The target was a putative pterin-4-alpha-carbinolamine dehydratase from Klenkia.

Target sequence: MSRPQALSDGEVAAAVAELTHWDGDAQGIYRRLEFDSFRAAVDTVVQIAEVAEEMDHHPDLDIRYTSVRVAVVTHDAGGVTELDLELARRVDAIHPGSNDG

Starting nanobody, numbered sequentially along the chain: EVQLVESGGGLVQAGGSLRLFCAASGFTLSGSITAWLRQAPGKRREWVALIDPDGKIYYADSVKDRFTISRDNAKNTVSLQMNSLKPEDTAIYFCARKVPGIPTLWGQGTQVTVSS

Predicted starting complex, target first:
């Protein structure tokens, strides 16, 4: 199976616009998650890790107390791919409400 | 208050043309991703055309050379000129704005129906 290819700048811009809580561009996308407790943050990180293992595609995860930043890009492809967008959608399914005002 | 309002939708015969408008209030459209997306019955929403923060314009392959997006900064509107319409262009068309750190703002949508 060939590796996924990097999406064009336009394709990523469109995806970021449609991913309500995500920001970024063709060089990487990210979302900041907020939680009521540290335990909830860590529990969610574990769920995201399970998805990453299933997909064999792993985000950067930065836990700061009750805040988690999830960032993803496909380094081998040189940019954001459909795998990154799928991971973003899986994260949104795990944590649908959140840090948007 | 901040909002986007779409207009210009309607019924048109295949091969015809239609122009959609998206009016922004409470903020300026320049410096953001401003996009048109559409959703046909029973299908996922798909992007159609967009202007990025640098002003660069992109089109989905399915509408390339038929649709034209433009922005009128004086009127604070974005428009979508749709030519050579096909029945498969039938959808609710949405305007959206994305600014980093802020959730995407959506309009209510305007129906476009292309009859054969």
């Amino acid at each position: 199976m060939s590796r996924p290819q990097a999406l064009s700048d336009g394709e990523v811009a469109a995806a970021v616009a449609e991913l309500t809580h995500w920001d970024g561009d063709a060089q990487g996308i990210y979302r900041r998650l907020e939680f009521d407790s540290f335990r909830a943050a860590v529990d969610t990180v574990v769920q995201i890790a399970e998805v990453a293992e299933e997909m064999d595609h792993h985000p950067d995860l930065d836990i700061r107390y009750t805040s988690v930043r999830v960032a993803v890009v496909t380094h081998d492809a040189g940019g954001v791919t459909e795998l990154d967008l799928e991971l973003a959608r899986r994260v949104d399914a795990i944590h649908p409400g959140s840090n948007d005002g | 208050e901040v909002q986007l309002v779409e207009s210009g939708g309607g019924l048109v015969q295949a091969g015809g043309s239609l122009r959609l408008f998206c009016a922004a209030s409470g903020f300026t459209l320049s410096g953001s991703i401003t996009a048109w997306l559409r959703q046909a019955p029973g299908k996922r929403r798909e992007w159609v055309a967009l202007i990025d923060p640098d002003g660069k314009i992109y089109y989905a392959d399915s509408v390339k050379d038929r649709f034209t997006i433009s922005r009128d900064n004086a009127k604070n509107t974005v428009s979508l000129q749709m030519n050579s319409l096909k029945p498969e262009d039938t959808a609710i068309y949405f305007c959206a704005r994305k600014v980093p750190g802020i959730p995407t703002l959506w309009g209510q949508g305007t129906q476009v129906t292309v009859s054969s």

All structures and effects on binding described here were computed, and none was tested experimentally.

## Mutant 1: D54N and P100E

The first mutant combined D54N in the binder's CDR2 with P100E in CDR3. Asp54 had no steady contact with the target, and Pro100 only grazed the target's Asp23. The predicted effect was positive, and both edits were carried forward.

Asn54 also stayed clear of the target, whereas Glu100 packed against Asp23 and hydrogen-bonded to the target's Tyr30. The binder's Arg45 lost its packing on the target's Glu18. A longer, polar side chain reaching Tyr30 was a plausible source of the gain, but neither edit was tested alone.

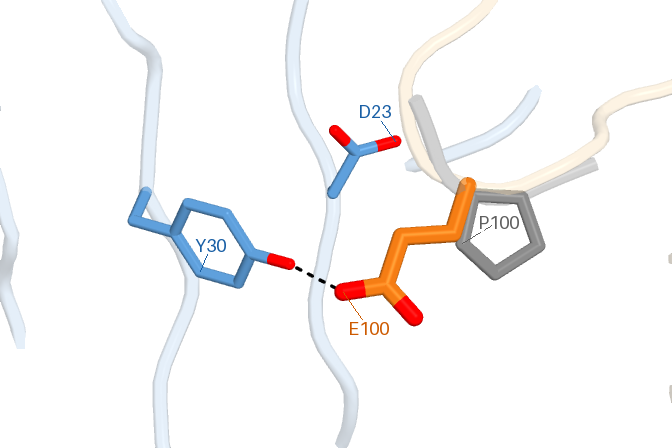
P100E beside the target's Asp23 and Tyr30, with the old side chain in gray, the new one in orange and target residues in blue. These views use one predicted model apiece and draw its polar contacts as dashes; the text goes by what most predictions agree on, which may be fewer bonds.

## Mutant 2: Y58V

Y58V replaced the CDR2 tyrosine that packed on Asp9 and Gly10 of the target helix. The mutant ranked far worse than the best design so far and was dropped. It could not be placed on the target with confidence. Glycine leaves the helix surface open to a flat ring, and valine was probably too short to cover it.

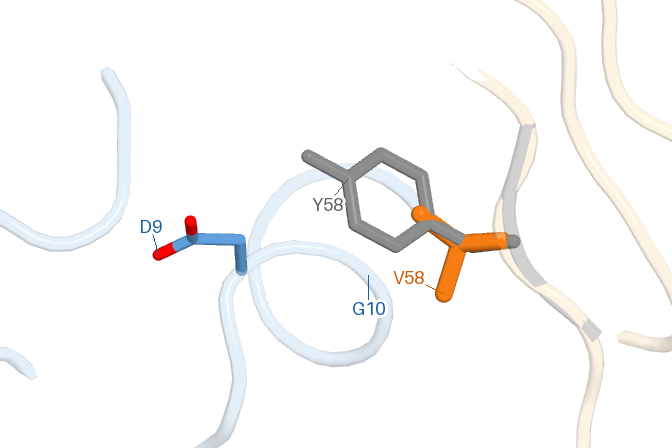
Y58V laid onto the earlier design's pose, near the target's Asp9 and Gly10.

## Mutant 3: Y58L

Y58L put leucine in place of the same ring over the target's Asp9 and Gly10. This edit was computed to be unfavorable, and Tyr58 stayed.

Leu58 reached Asp9 but not Gly10. The binder's Ile33 and Leu50 both came off the target's Ala13, and Leu50 also left Ala14, although the binder's Trp106 gained packing on the target's Ala17. Leucine seemed to replace the ring only in part, loosening the neighboring contacts.

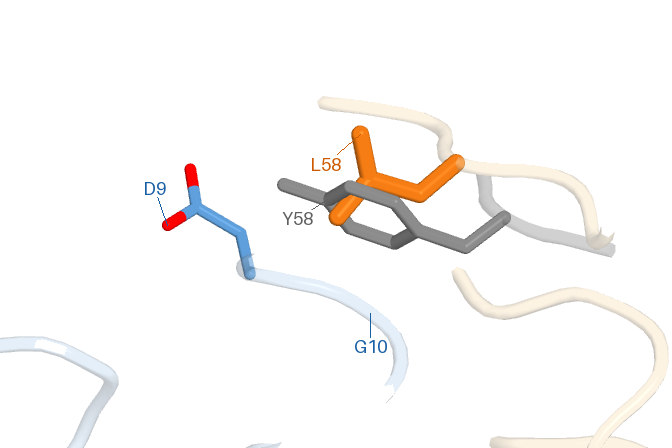
Y58L with the target's Asp9 and Gly10.

## Mutant 4: L50W and E100R

L50W enlarged the CDR2 residue lying on the target's Ala13 and Ala14, while E100R reversed the charge of the residue contacting the target's Asp23 and Tyr30. The predicted effect was strongly negative, and neither edit was kept.

No reliable binding mode emerged. Tryptophan may have crowded the helix, or arginine may have lost the bond to Tyr30, but these possibilities could not be separated.

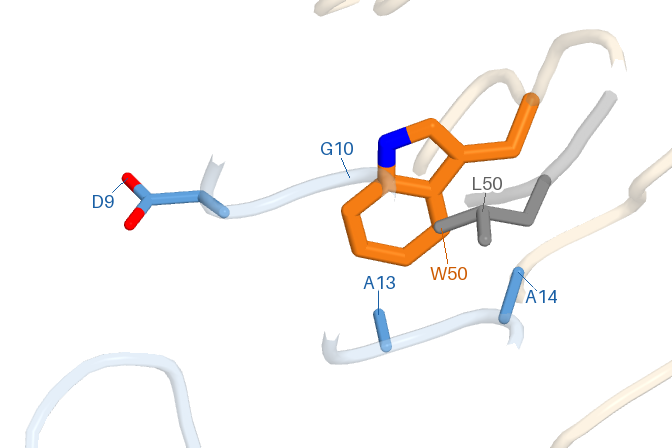
L50W with the target's Asp9, Gly10, Ala13 and Ala14.

## Mutant 5: K98E and T104V

K98E and T104V both lay in CDR3. Lys98 packed on the target's Val16 and Ala17, hydrogen-bonded to the backbone of Thr20 and Trp22, and formed a salt bridge with Asp23. Thr104 packed on Ala17, hydrogen-bonded to its backbone, and made a backbone-to-backbone bond with Thr20. The pair ranked far worse and was discarded.

The position of the binder became uncertain. Glutamate would bring a negative charge toward Asp23, and valine lacks threonine's hydroxyl, so either edit could have been responsible.

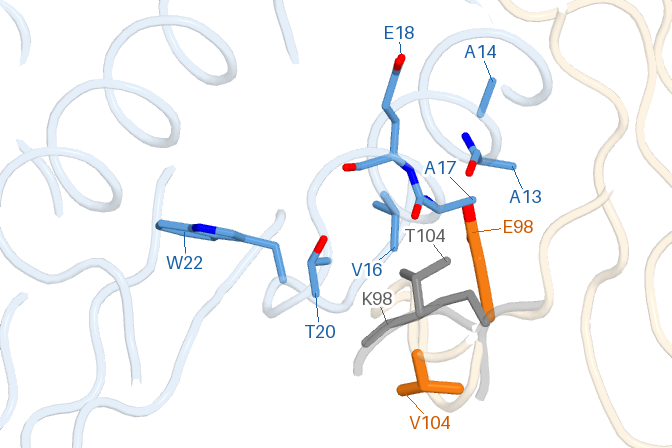
K98E and T104V laid onto the earlier design's pose, with target residues including Val16, Ala17, Thr20 and Trp22.

## Mutant 6: L50I

L50I moved the branch point of the side chain that packed on the target's Ala13 and Ala14. Compared with the best design so far, the mutant ranked worse, so Leu50 was retained.

Ile50 still touched both alanines, but the binder's Ile33 lost Ala13, and its Lys98 gained a hydrogen bond to the backbone of the target's Leu19. Branching nearer the backbone may have disturbed the shared packing around Ala13, suggesting that shape mattered as well as hydrophobicity.

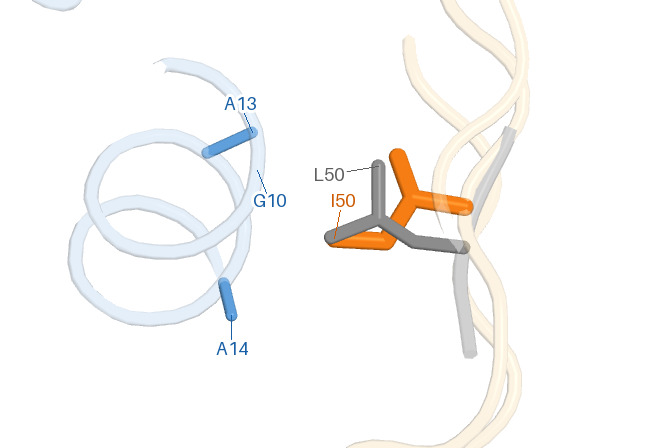
L50I with the target's Gly10, Ala13 and Ala14.

## Mutant 7: P103Y and T104Y

P103Y and T104Y introduced adjacent aromatic rings into CDR3. Pro103 had rested on the target's His21, and Thr104 had bonded to Ala17 and Thr20. The combination was computed to be highly unfavorable and was set aside.

The model gave no dependable arrangement of the complex. Losing proline's rigidity, or forcing a large ring into threonine's place, could have pushed the loop away from the end of the helix.

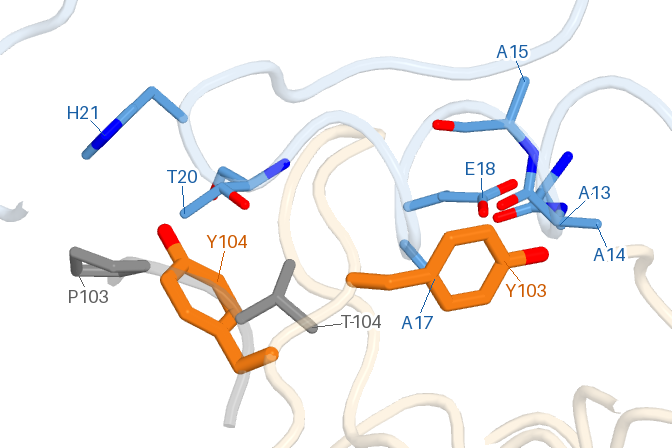
P103Y and T104Y laid onto the earlier design's pose, with target residues including Ala17, Glu18, Thr20 and His21.

## Mutant 8: K98F

K98F exchanged the lysine that ran past the target's Val16 and Ala17 to Asp23 for an uncharged ring. Its predicted effect was strongly negative, and Lys98 remained.

No convincing complex was modeled. Phenylalanine can pack but cannot form a salt bridge or donate side-chain hydrogen bonds, so it was probably a poor match for this polar site.

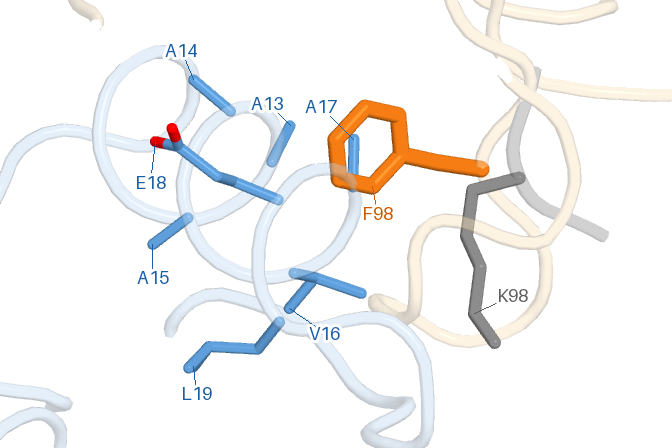
K98F laid onto the earlier design's pose, beside target residues Ala13 to Leu19.

## Mutant 9: G101Y

G101Y added a side chain to the CDR3 glycine whose backbone hydrogen-bonded to the target's Asp23. The mutant ranked worse and was not carried forward.

Tyr101 kept that bond and added packing on the target's Tyr30. However, the binder's Lys98 lost its bond to the backbone of the target's Trp22, and the binder's Arg44 came close to the target's like-charged Arg89. Charge repulsion or the loss of glycine's conformational freedom may have outweighed the added packing.

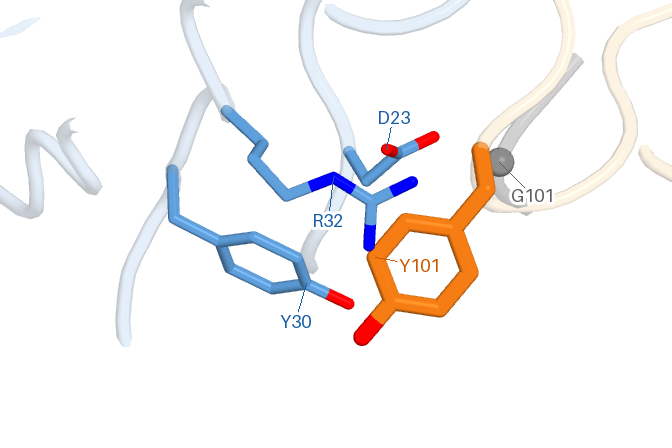
G101Y with the target's Asp23, Tyr30 and Arg32.

## Mutant 10: K98T

K98T placed a short, polar residue where lysine had reached the target's Thr20, Trp22 and Asp23. The edit was computed to be very unfavorable and was rejected.

The binder had no well-defined placement. Together with K98F, this suggested that neither bulk nor polarity alone could replace a long side chain with a positive tip.

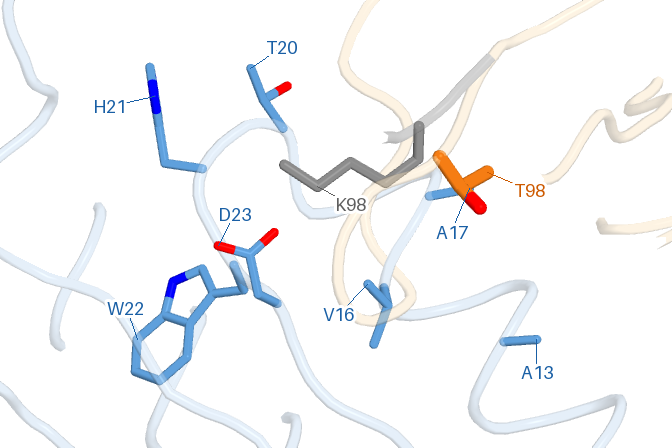
K98T laid onto the earlier design's pose, with target residues including Val16, Ala17, Thr20, Trp22 and Asp23.

## Mutant 11: G101I and T104P

G101I and T104P changed residues that bonded through their backbones, Gly101 to the target's Asp23 and Thr104 to its Thr20. The mutant ranked far below the best design so far, and both edits were dropped.

Its contacts could not be assigned reliably. Isoleucine restricts the backbone much more than glycine, and proline has neither an amide hydrogen nor a hydroxyl, so either could have disrupted the loop's hydrogen bonding.

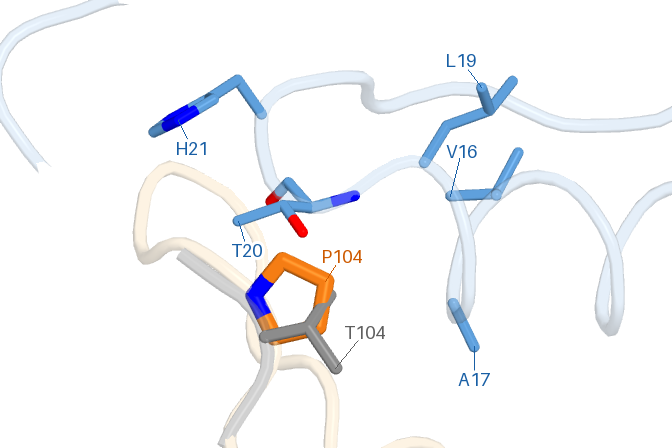
T104P laid onto the earlier design's pose, with target residues including Ala17, Thr20 and His21.

## Mutant 12: K98R and P103T

K98R kept a positive charge on the residue paired with the target's Asp23, and P103T replaced the proline on the target's His21. The predicted effect was strongly negative, leaving the best design so far unchanged.

The modeled binding mode was unreliable. Arginine's broader head may have fitted poorly, or threonine may have loosened the loop, so this pair did not establish whether arginine alone could substitute for lysine.

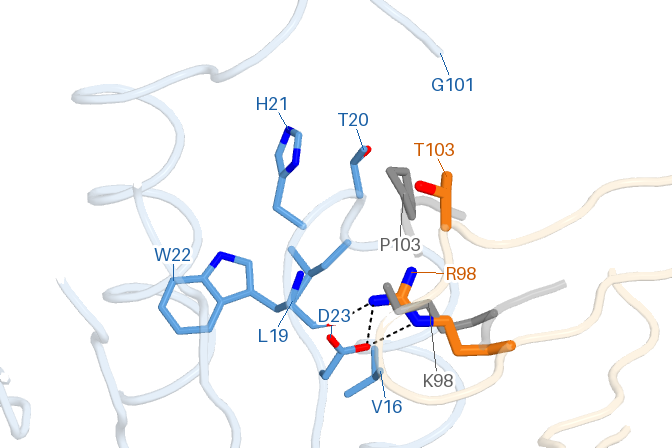
K98R and P103T with target residues including Val16, Thr20, His21, Trp22 and Asp23.

## Mutant 13: E100L and T104E

E100L made the residue contacting the target's Asp23 and Tyr30 nonpolar, and T104E put an acid where threonine had bonded to the target's Ala17. Together they were computed to be highly unfavorable, and neither was adopted.

No trustworthy interface resulted. Leucine's side chain cannot hydrogen-bond to Tyr30, and a carboxylate cannot donate a bond to a backbone carbonyl, so both edits plausibly contributed.

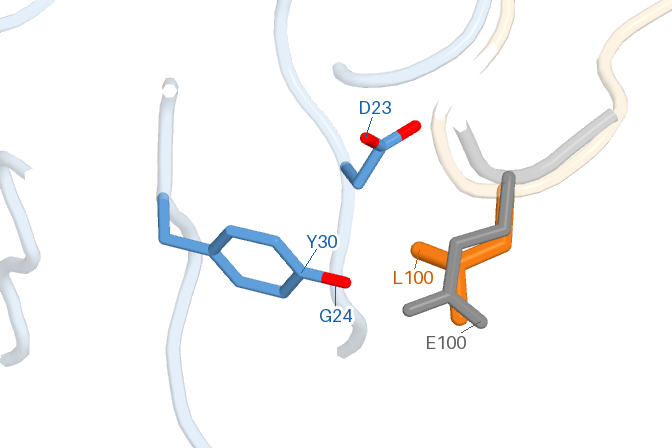
E100L laid onto the earlier design's pose, with the target's Asp23, Gly24 and Tyr30.

## Mutant 14: P103R and T104V

P103R replaced the proline on the target's His21, while T104V removed the hydroxyl beside the target's Ala17. This mutant ranked far worse and was discarded.

The complex was again poorly defined. Valine closely matches threonine in size, which pointed to the missing hydroxyl or the replaced proline as the likely cause, without distinguishing between them.

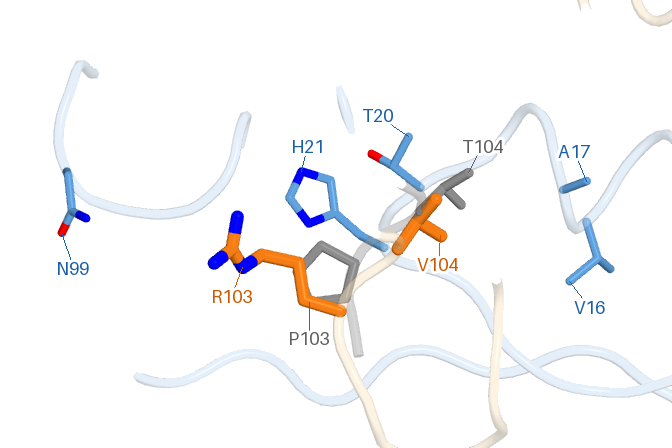
P103R and T104V with target residues including Ala17, Thr20 and His21.

## Mutant 15: Y58R and I102L

Y58R replaced the ring on the target's Asp9 and Gly10, and I102L altered a CDR3 residue that only brushed the target's Thr20. The predicted effect was strongly negative, and neither edit was retained.

Arg58 formed a salt bridge with Asp9 and packed on Gly10, Leu102 remained peripheral, and the binder's Glu100 gained packing on the target's Tyr30. Along the target helix, however, Ala13 lost the binder's Ile33, Ala14 lost Leu50, and Ala17 lost Lys98. The new salt bridge apparently did not make up for this looser fit. The pattern resembled Y58L, although a contribution from I102L could not be excluded.

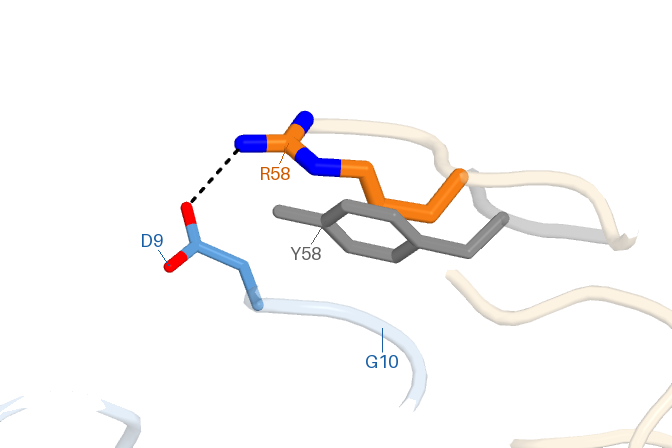
Y58R with the target's Asp9 and Gly10.

## Mutant 16: V99A

V99A shortened a CDR3 residue that made only marginal contact with the target's Asp23. The mutant ranked better than the best design so far, and the edit was kept.

Ala99 was similarly marginal, and the binder's Lys98 lost its hydrogen bonds to the backbone of the target's Thr20 and Trp22. The contacts did not explain the gain, though a smaller side chain may have eased strain within the loop.

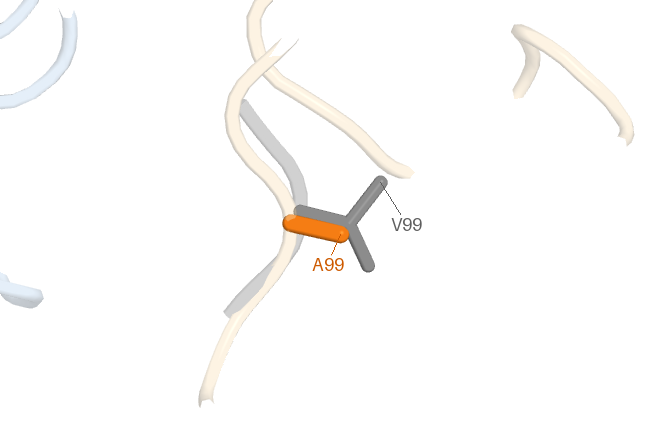
V99A, with no target residue close enough to be drawn.

## The resulting design

Mutant 16, carrying D54N, V99A and P100E, was the best overall. It ranked far better than the starting nanobody, and its interface was predicted with confidence.

Final sequence: EVQLVESGGGLVQAGGSLRLFCAASGFTLSGSITAWLRQAPGKRREWVALIDPNGKIYYADSVKDRFTISRDNAKNTVSLQMNSLKPEDTAIYFCARKAEGIPTLWGQGTQVTVSS

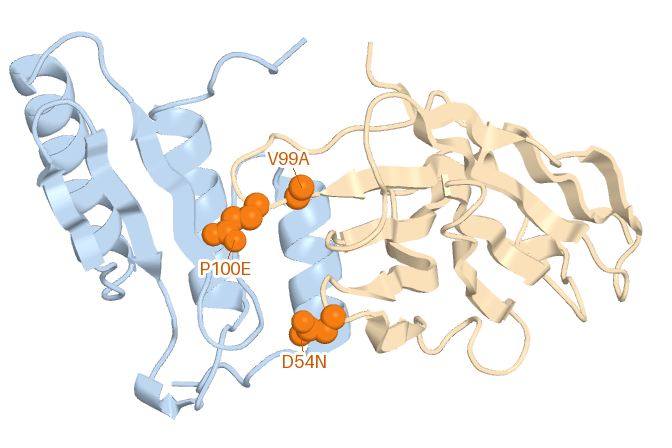
The final complex, with the target in pale blue, the binder in pale orange and side chains that differ from the start as orange spheres.

Along the target helix, the predictions favored close packing over small residues: the binder's aromatic Tyr58 on Asp9 and Gly10, Leu50 on Ala13 and Ala14, and Ile33 on Ala13 and Val16. The unedited framework completed this surface, with Trp47 on Gly10, Glu11 and Ala14, Leu37 and Trp106 on Glu18, and Arg45 forming a salt bridge to Glu18.

At the end of the helix and beyond, they favored a precisely shaped, polar CDR3. The binder's long, positive Lys98 paired with the target's Asp23, the flexible Gly101 bonded to Asp23 through its backbone, and Glu100 reached Tyr30, with a small residue preferred at binder position 99. The binder's rigid Pro103 on His21 and its small, hydroxyl-bearing Thr104 at Ala17 and Thr20 also appeared worth keeping, although neither was edited alone.

The predictions argued against uncharged replacements for Lys98, aliphatic residues at binder position 58, reshaping Leu50, adding bulk at Gly101, and gaining a new contact at the cost of packing along the helix.